Q: What chemical problem does this site pose?

A: The target, a 3-hydroxyacyl-[acyl-carrier-protein] dehydratase from Saccharothrix, mixes nonpolar side chains with exposed backbone and charged groups. A minibinder must cover the greasy parts without leaving buried polar atoms unpaired. Structures and outcomes here are computed, not measured, with each effect coming from a comparison of modelled interfaces.

Q: The target sequence is: MIDADGIRAVLPHRPPMLLVDRVDECVDGERIRAVRQVVATEPWFAASGVPVADAYPQALMLESWAQTAGVLVTKESPNPDVLSGTVMLFGSASGVEFHGQVTAGQVMEHHVTIGRVIGDSVVAGGKTVVDGETVMTVDQIIMMFQPASVLRPQAVGKEESHA

The starting binder, our first running best, is: MYTEEELEEIRKRIESGDEKVYDEIIEYAKENAGPNALEVYQMVGIIKIMRKQGLNASVFLYLLLKFLKNPYN

Here is the predicted structure of the unmutated complex.
Amino acid sequence: MIDADGIRAVLPHRPPMLLVDRVDECVDGERIRAVRQVVATEPWFAASGVPVADAYPQALMLESWAQTAGVLVTKESPNPDVLSGTVMLFGSASGVEFHGQVTAGQVMEHHVTIGRVIGDSVVAGGKTVVDGETVMTVDQIIMMFQPASVLRPQAVGKEESHA
Amino acid sequence: MYTEEELEEIRKRIESGDEKVYDEIIEYAKENAGPNALEVYQMVGIIKIMRKQGLNASVFLYLLLKFLKNPYN
């Protein structure tokens, strides 16, 4: 069990874009199960004018699932400040399929399983379940460890000294 | 900081399939968002995944553009 404070110690995401409420099971290097409740007060409802009764956007379902994957792969070496060391970046995904909808008040249950680790890359996949029904599947996501310096501007030449 | 007009142009470029605009967004975030640059990387990644599969990313694009308007908040 990892609570909200534990998730903040691992992930750099913060409200309103922190989309994992609690981790219920985590087997290091293997799999994770986490939950996110869709709430009527989420900013995208108010800002976009989309009715609360409408289905949660598919892109946010995928983002919430991907953050759960981020917990699994970074938990043993957390870097929530992302200022130095290494960071985890999402590279690509395949086989993202949506099989159902989720609405406000329902709870998404994300399942992520690591398939392979190849150098600096981790391949994982899984699903999202709502009320016992699979609503999303992901065949593969590729996540890549990178130095934190990739998040900062490259120095644009040296400033010249002129006497 | 992007202006409203620049944000609308970014939306149009993404919706037309311009792949180079993502690199411009990421470079902007590196210069202007500090640690929040990672969040921009992640949002761009999700949008690219969804669009590559022909899936609708419009709400997430809206959220990204809103974030780019004021990346310090």

What happens with L to A at position 63 and K to Q at position 66?

A: The binder's L63 rests on the target's W44 and L60, while K66 grazes target A47. Predicted affinity falls. A63 retains only W44, and hydrogen bonds elsewhere disappear. Lost bulk may matter, but the substitutions cannot be separated.

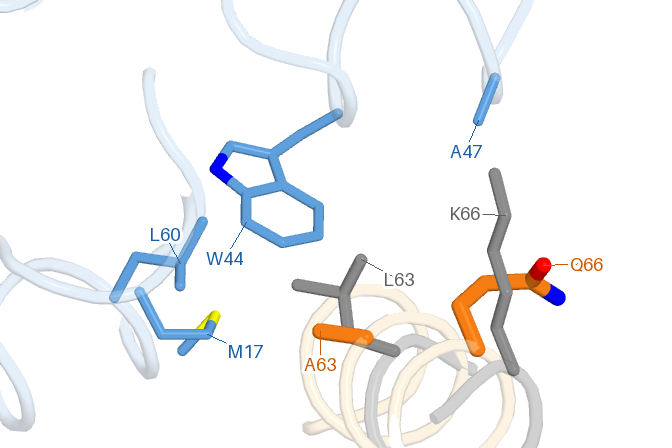
Positions 63 (L to A) and 66 (K to Q) near target W44, A47 and L60, with old side chains gray, new ones orange and target residues blue. In every panel, a dashed line is a polar contact in that particular model; some don't hold up in repeat predictions, and the text doesn't count them.

Q: And Q to F at position 42, with L to N at position 55?

A: Q42 hydrogen-bonds to the target's M88 backbone and touches F90; L55 meets target F98. The pair is predicted to impair binding. F42 touches H13 and F90 without that bond, and N55 puts an amide against F98's ring, probably a poor match.

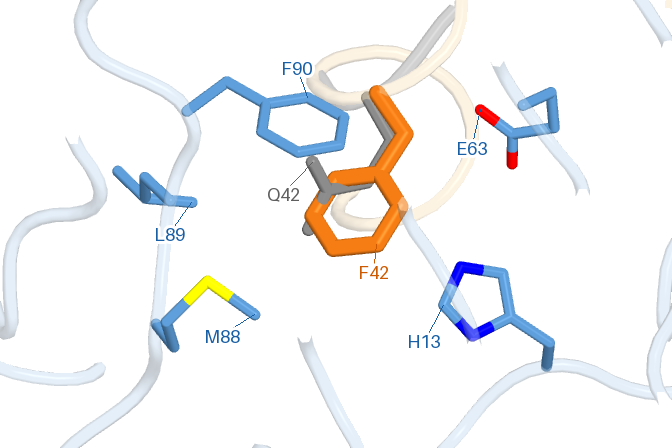
Q to F at position 42, near target H13, M88 and F90.

Q: What about I to R at position 49 and Q to L at position 53?

A: I49 covers target S92 and A93, and Q53 bonds to the G95 and V96 backbone. The predicted effect is negative. R49 bonds to the G91 backbone but leaves A93, while L53 simply touches V96. The binder's I46 and M50 lose contacts too, suggesting disturbed packing.

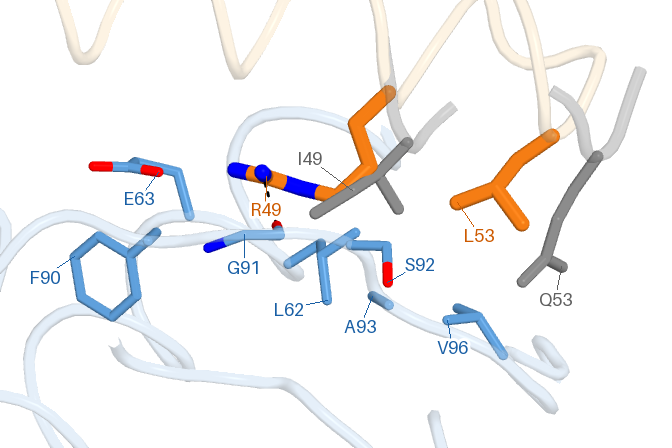
I to R at position 49 and Q to L at position 53, near target G91, S92 and V96.

Q: Suppose the only substitution is L to Y at position 63?

A: L63 lies against target W44 and L60. Predicted affinity is essentially unchanged. Tyrosine keeps only W44, so the L60 contact seems dispensable.

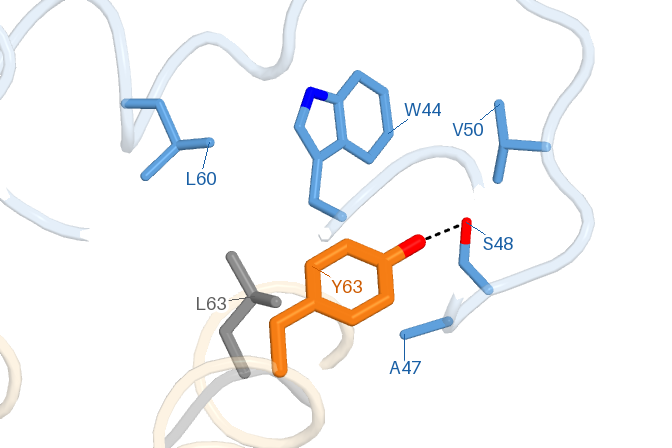
L to Y at position 63, near target W44 and L60.

Q: How do M to D at position 50 and L to R at position 55 fare?

A: M50 nestles among target Q58, A59, L62 and F98, with L55 also on F98. Predicted affinity falls sharply. No reliable binding arrangement emerges, plausibly because charges are costly to bury in this largely nonpolar patch.

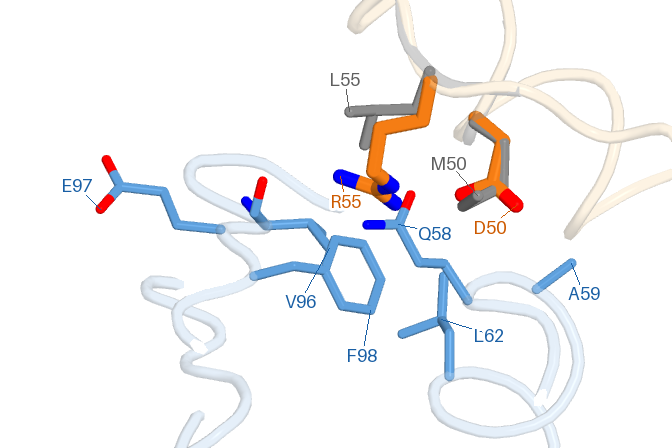
M to D at position 50 and L to R at position 55, overlaid on the earlier pose, near target A59, L62 and F98.

Q: What of E to Q at position 39 with L to Q at position 55?

A: E39 touches target M17, and L55 touches F98. This mutant is expected to reduce affinity greatly. Its placement is uncertain, though making position 55 polar could be responsible.

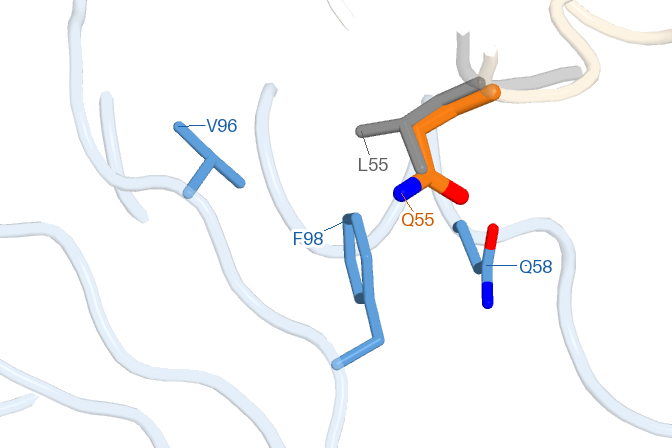
L to Q at position 55, near target V96 and F98.

Q: And P to G at position 35 with I to G at position 49?

A: P35 brushes target D81, V82 and L83; I49 sits on S92 and A93. The predicted effect is strongly negative. The model cannot place the binder with confidence. Glycine removes packing surface and may also loosen this helix.

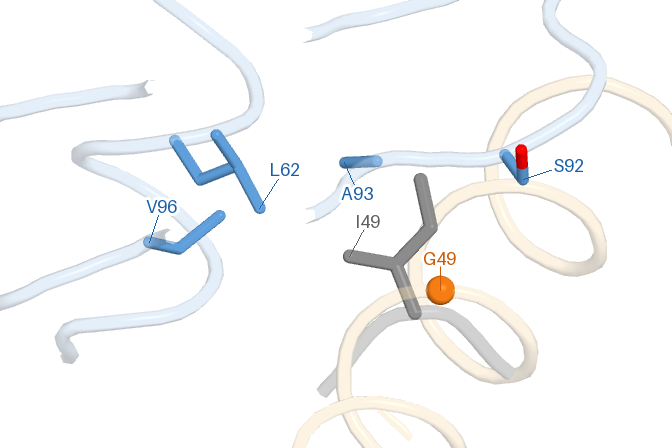
I to G at position 49, near target S92 and A93.

Q: What does F to N at position 60 do?

A: The binder's F60 contacts target M17, A59, L60 and E63. Predicted affinity drops steeply. No dependable pose remains, suggesting that a short amide cannot replace this nonpolar bulk.

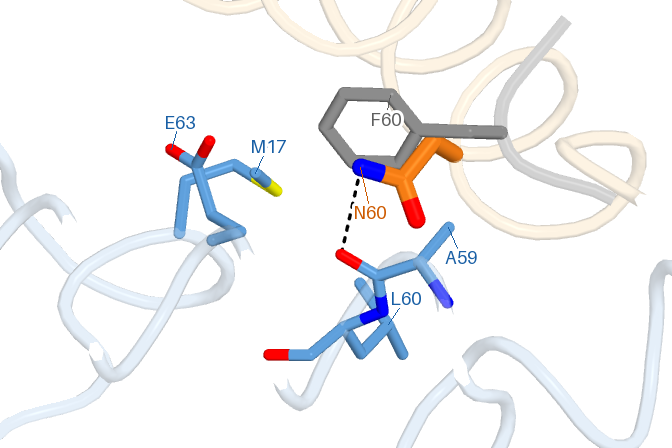
F to N at position 60, near target M17, A59, L60 and E63.

Q: What about L to Y at position 38 with Q to L at position 53?

A: L38 touches target P12 and L151; Q53 bonds to the G95 and V96 backbone. Predicted affinity rises, making this the running best. Y38 adds H13, V82, L89 and a hydrogen bond to the M88 backbone, while L53 stays on V96. The ring's wider reach probably helps, though neither substitution is isolated.

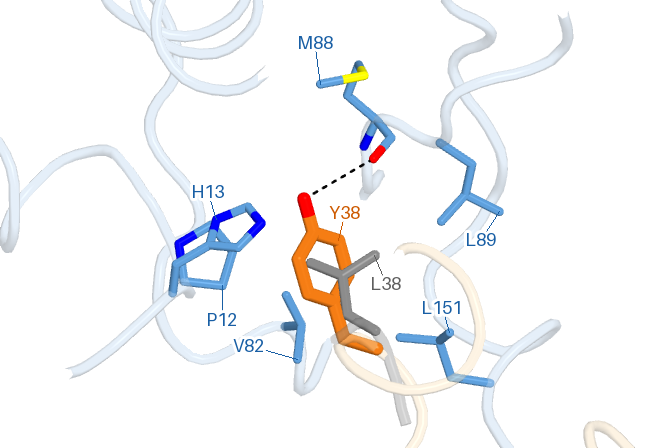
L to Y at position 38, near target P12, H13, V82, M88, L89 and L151.

Q: And E to F at position 39 with I to H at position 49?

A: E39 now touches target H13, and I49 still covers S92 and A93. Together they are expected to reduce affinity. F39 adds P12, and H49 adds F90 and a bond to the A93 backbone, while the binder's Q42 loses F90. The contacts do not clearly explain the decline.

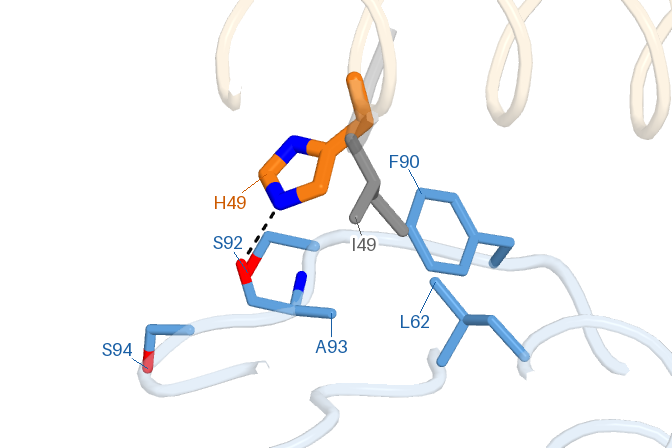
I to H at position 49, near target F90, S92 and A93.

Q: How about E to M at position 39 and L to F at position 55?

A: The old residues contact target H13 and F98, respectively. The mutant is predicted to improve binding and becomes the running best. M39 spans H13 and M17, F55 spans V96 and F98, and the binder's M50 regains F98. Broader nonpolar coverage is the likely reason.

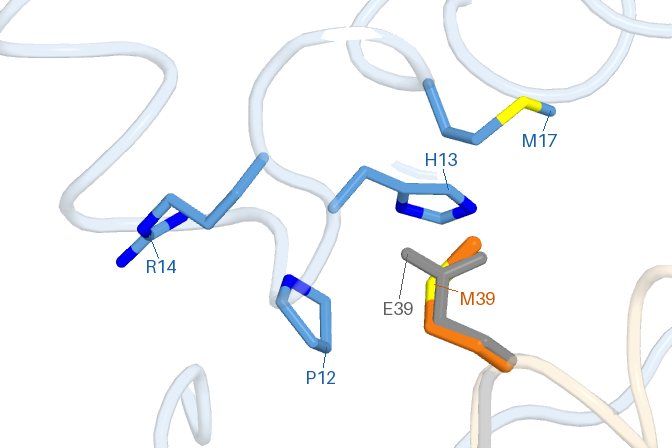
E to M at position 39, near target H13 and M17.

Q: What follows from F to M at position 60?

A: F60 lies among target M17, A59, L60 and E63. The predicted effect is positive, and M60 is carried forward. It touches only M17 and E63, so added contact is not the explanation. Perhaps a flexible chain fits more easily than a ring while remaining nonpolar, unlike asparagine.

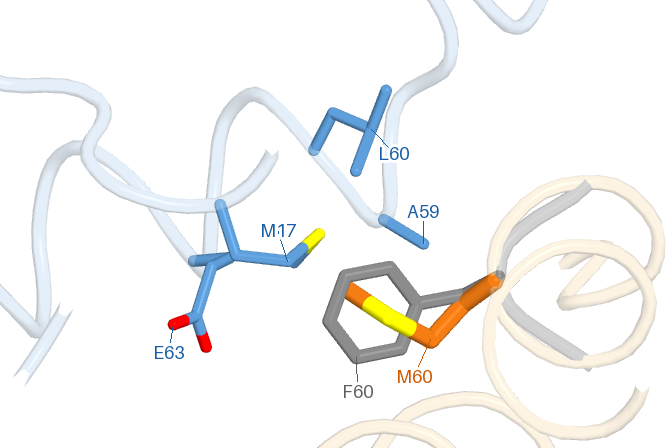
F to M at position 60, near target M17 and E63.

Q: And M to Q at position 50 with F to W at position 55?

A: M50 contacts target Q58, A59, L62 and F98; F55 covers V96 and F98. Predicted affinity falls. W55 spreads onto A59 and L62, but Q50 keeps only A59. The larger ring may crowd the patch, or the amide may suit it poorly.

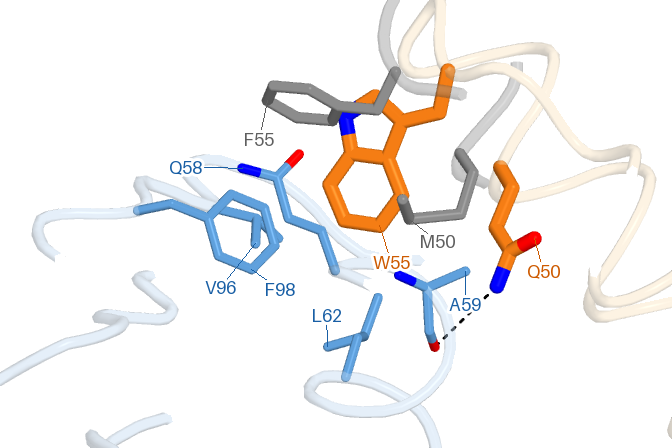
M to Q at position 50 and F to W at position 55, near target A59, L62, V96 and F98.

Q: What about K to R at position 30 and Q to L at position 42?

A: K30 lies along target L151, R152 and P153; Q42 bonds to the M88 and F90 backbone. The predicted effect is about neutral, so neither is kept. R30 bonds to the V150 and R152 backbone, while L42 retains packing against L89 and F90 without hydrogen bonds. Gains and losses may cancel.

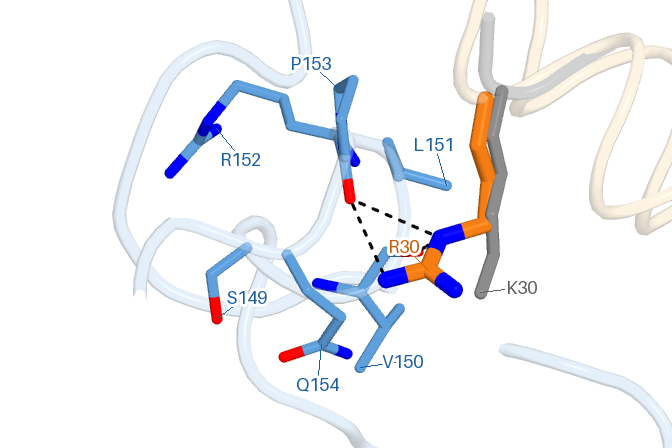
K to R at position 30, near target V150, L151 and R152.

Q: And G to Q at position 45 with F to K at position 67?

A: Neither old residue consistently touches the target. The pair is expected to enhance affinity and joins the running best. Q45 reaches target F90, while K67 stays clear. Replacing glycine may also steady the helix, and lysine may suit an exposed position.

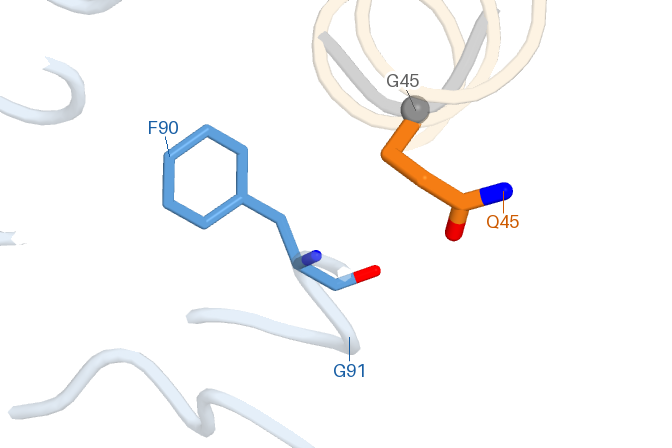
G to Q at position 45, near target F90 and G91.

Q: What happens with Y to K at position 41 and Y to L at position 62?

A: Y41 rests on target L89 and L151, and Y62 on A47 and S48. The mutant is predicted to impair binding severely. The binder adopts another pose, with K41 disengaged and its L62 against target V150 and L151. One or both rings may help set the orientation.

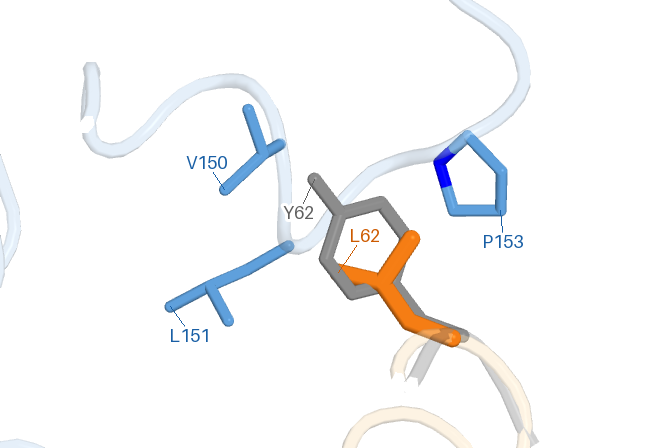
Y to L at position 62, with the old binder overlaid on the new pose, near target V150 and L151.

Q: And Y to W at position 41 with M to I at position 50?

A: Y41 touches target L89 and L151, and M50 touches Q58, A59, L62 and F98. Predicted affinity declines. W41 bonds to the F90 backbone but leaves L151, and I50 loses Q58. Both remain hydrophobic, so shape probably matters.

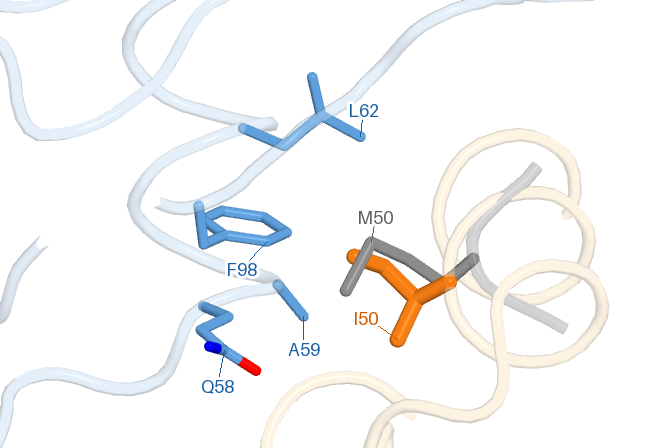
M to I at position 50, near target Q58, A59, L62 and F98.

Q: What about L to N at position 53 with S to D at position 58?

A: L53 touches target V96, while S58 has no lasting contact. Predicted affinity holds roughly level, and the running best stands. N53 bonds to the A93, G95 and V96 backbone, while D58 stays clear. Those bonds may merely repay the cost of shedding water.

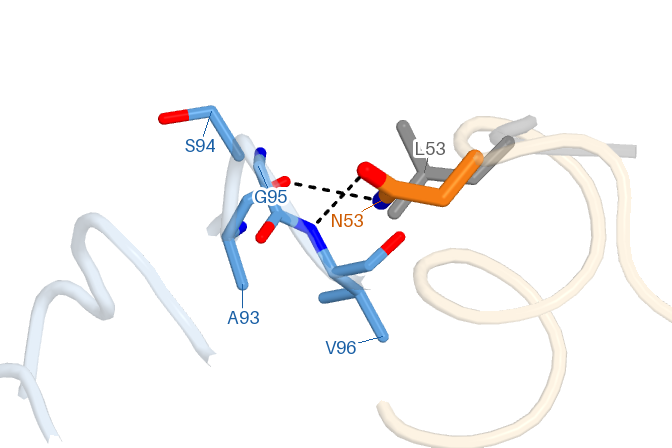
L to N at position 53, near target A93, G95 and V96.

Q: Which design is best overall?

A: The one carrying Y38, M39, Q45, L53, F55, M60 and K67. Its modelled interface is confident, and its predicted affinity is far above the start's.

Its sequence is: MYTEEELEEIRKRIESGDEKVYDEIIEYAKENAGPNAYMVYQMVQIIKIMRKLGFNASVMLYLLLKKLKNPYN

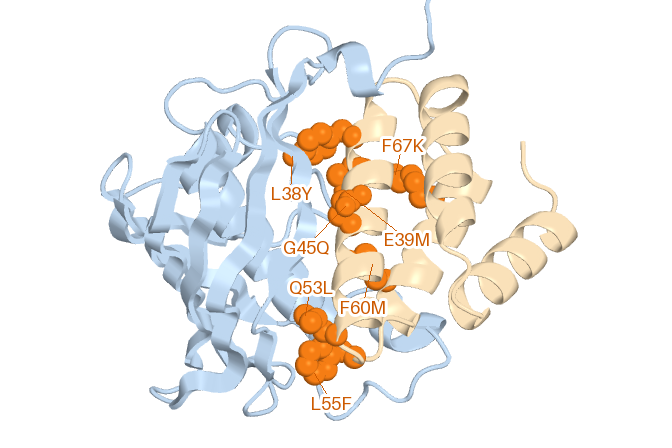
The final complex, with the target pale blue, the binder pale orange and side chains differing from the start as orange spheres.

Q: What does this target want from a binder?

A: The predictions favor broad, well-fitted nonpolar contact: binder M50 and F55 around target F98, I49 on S92 and A93, and Y38 and Y41 around L89 and L151. Flexible methionines at binder positions 39 and 60 suit target M17, Y62 covers A47 and S48, and Q42 and Q45 meet F90. Binder position 53 tolerates leucine or asparagine, and 63 leucine or tyrosine.

They disfavor polar residues at binder positions 50, 55 and 60, and replacing I49 or Y41, though most of that evidence comes from paired substitutions. Extra hydrogen bonds or larger rings do not reliably raise predicted affinity.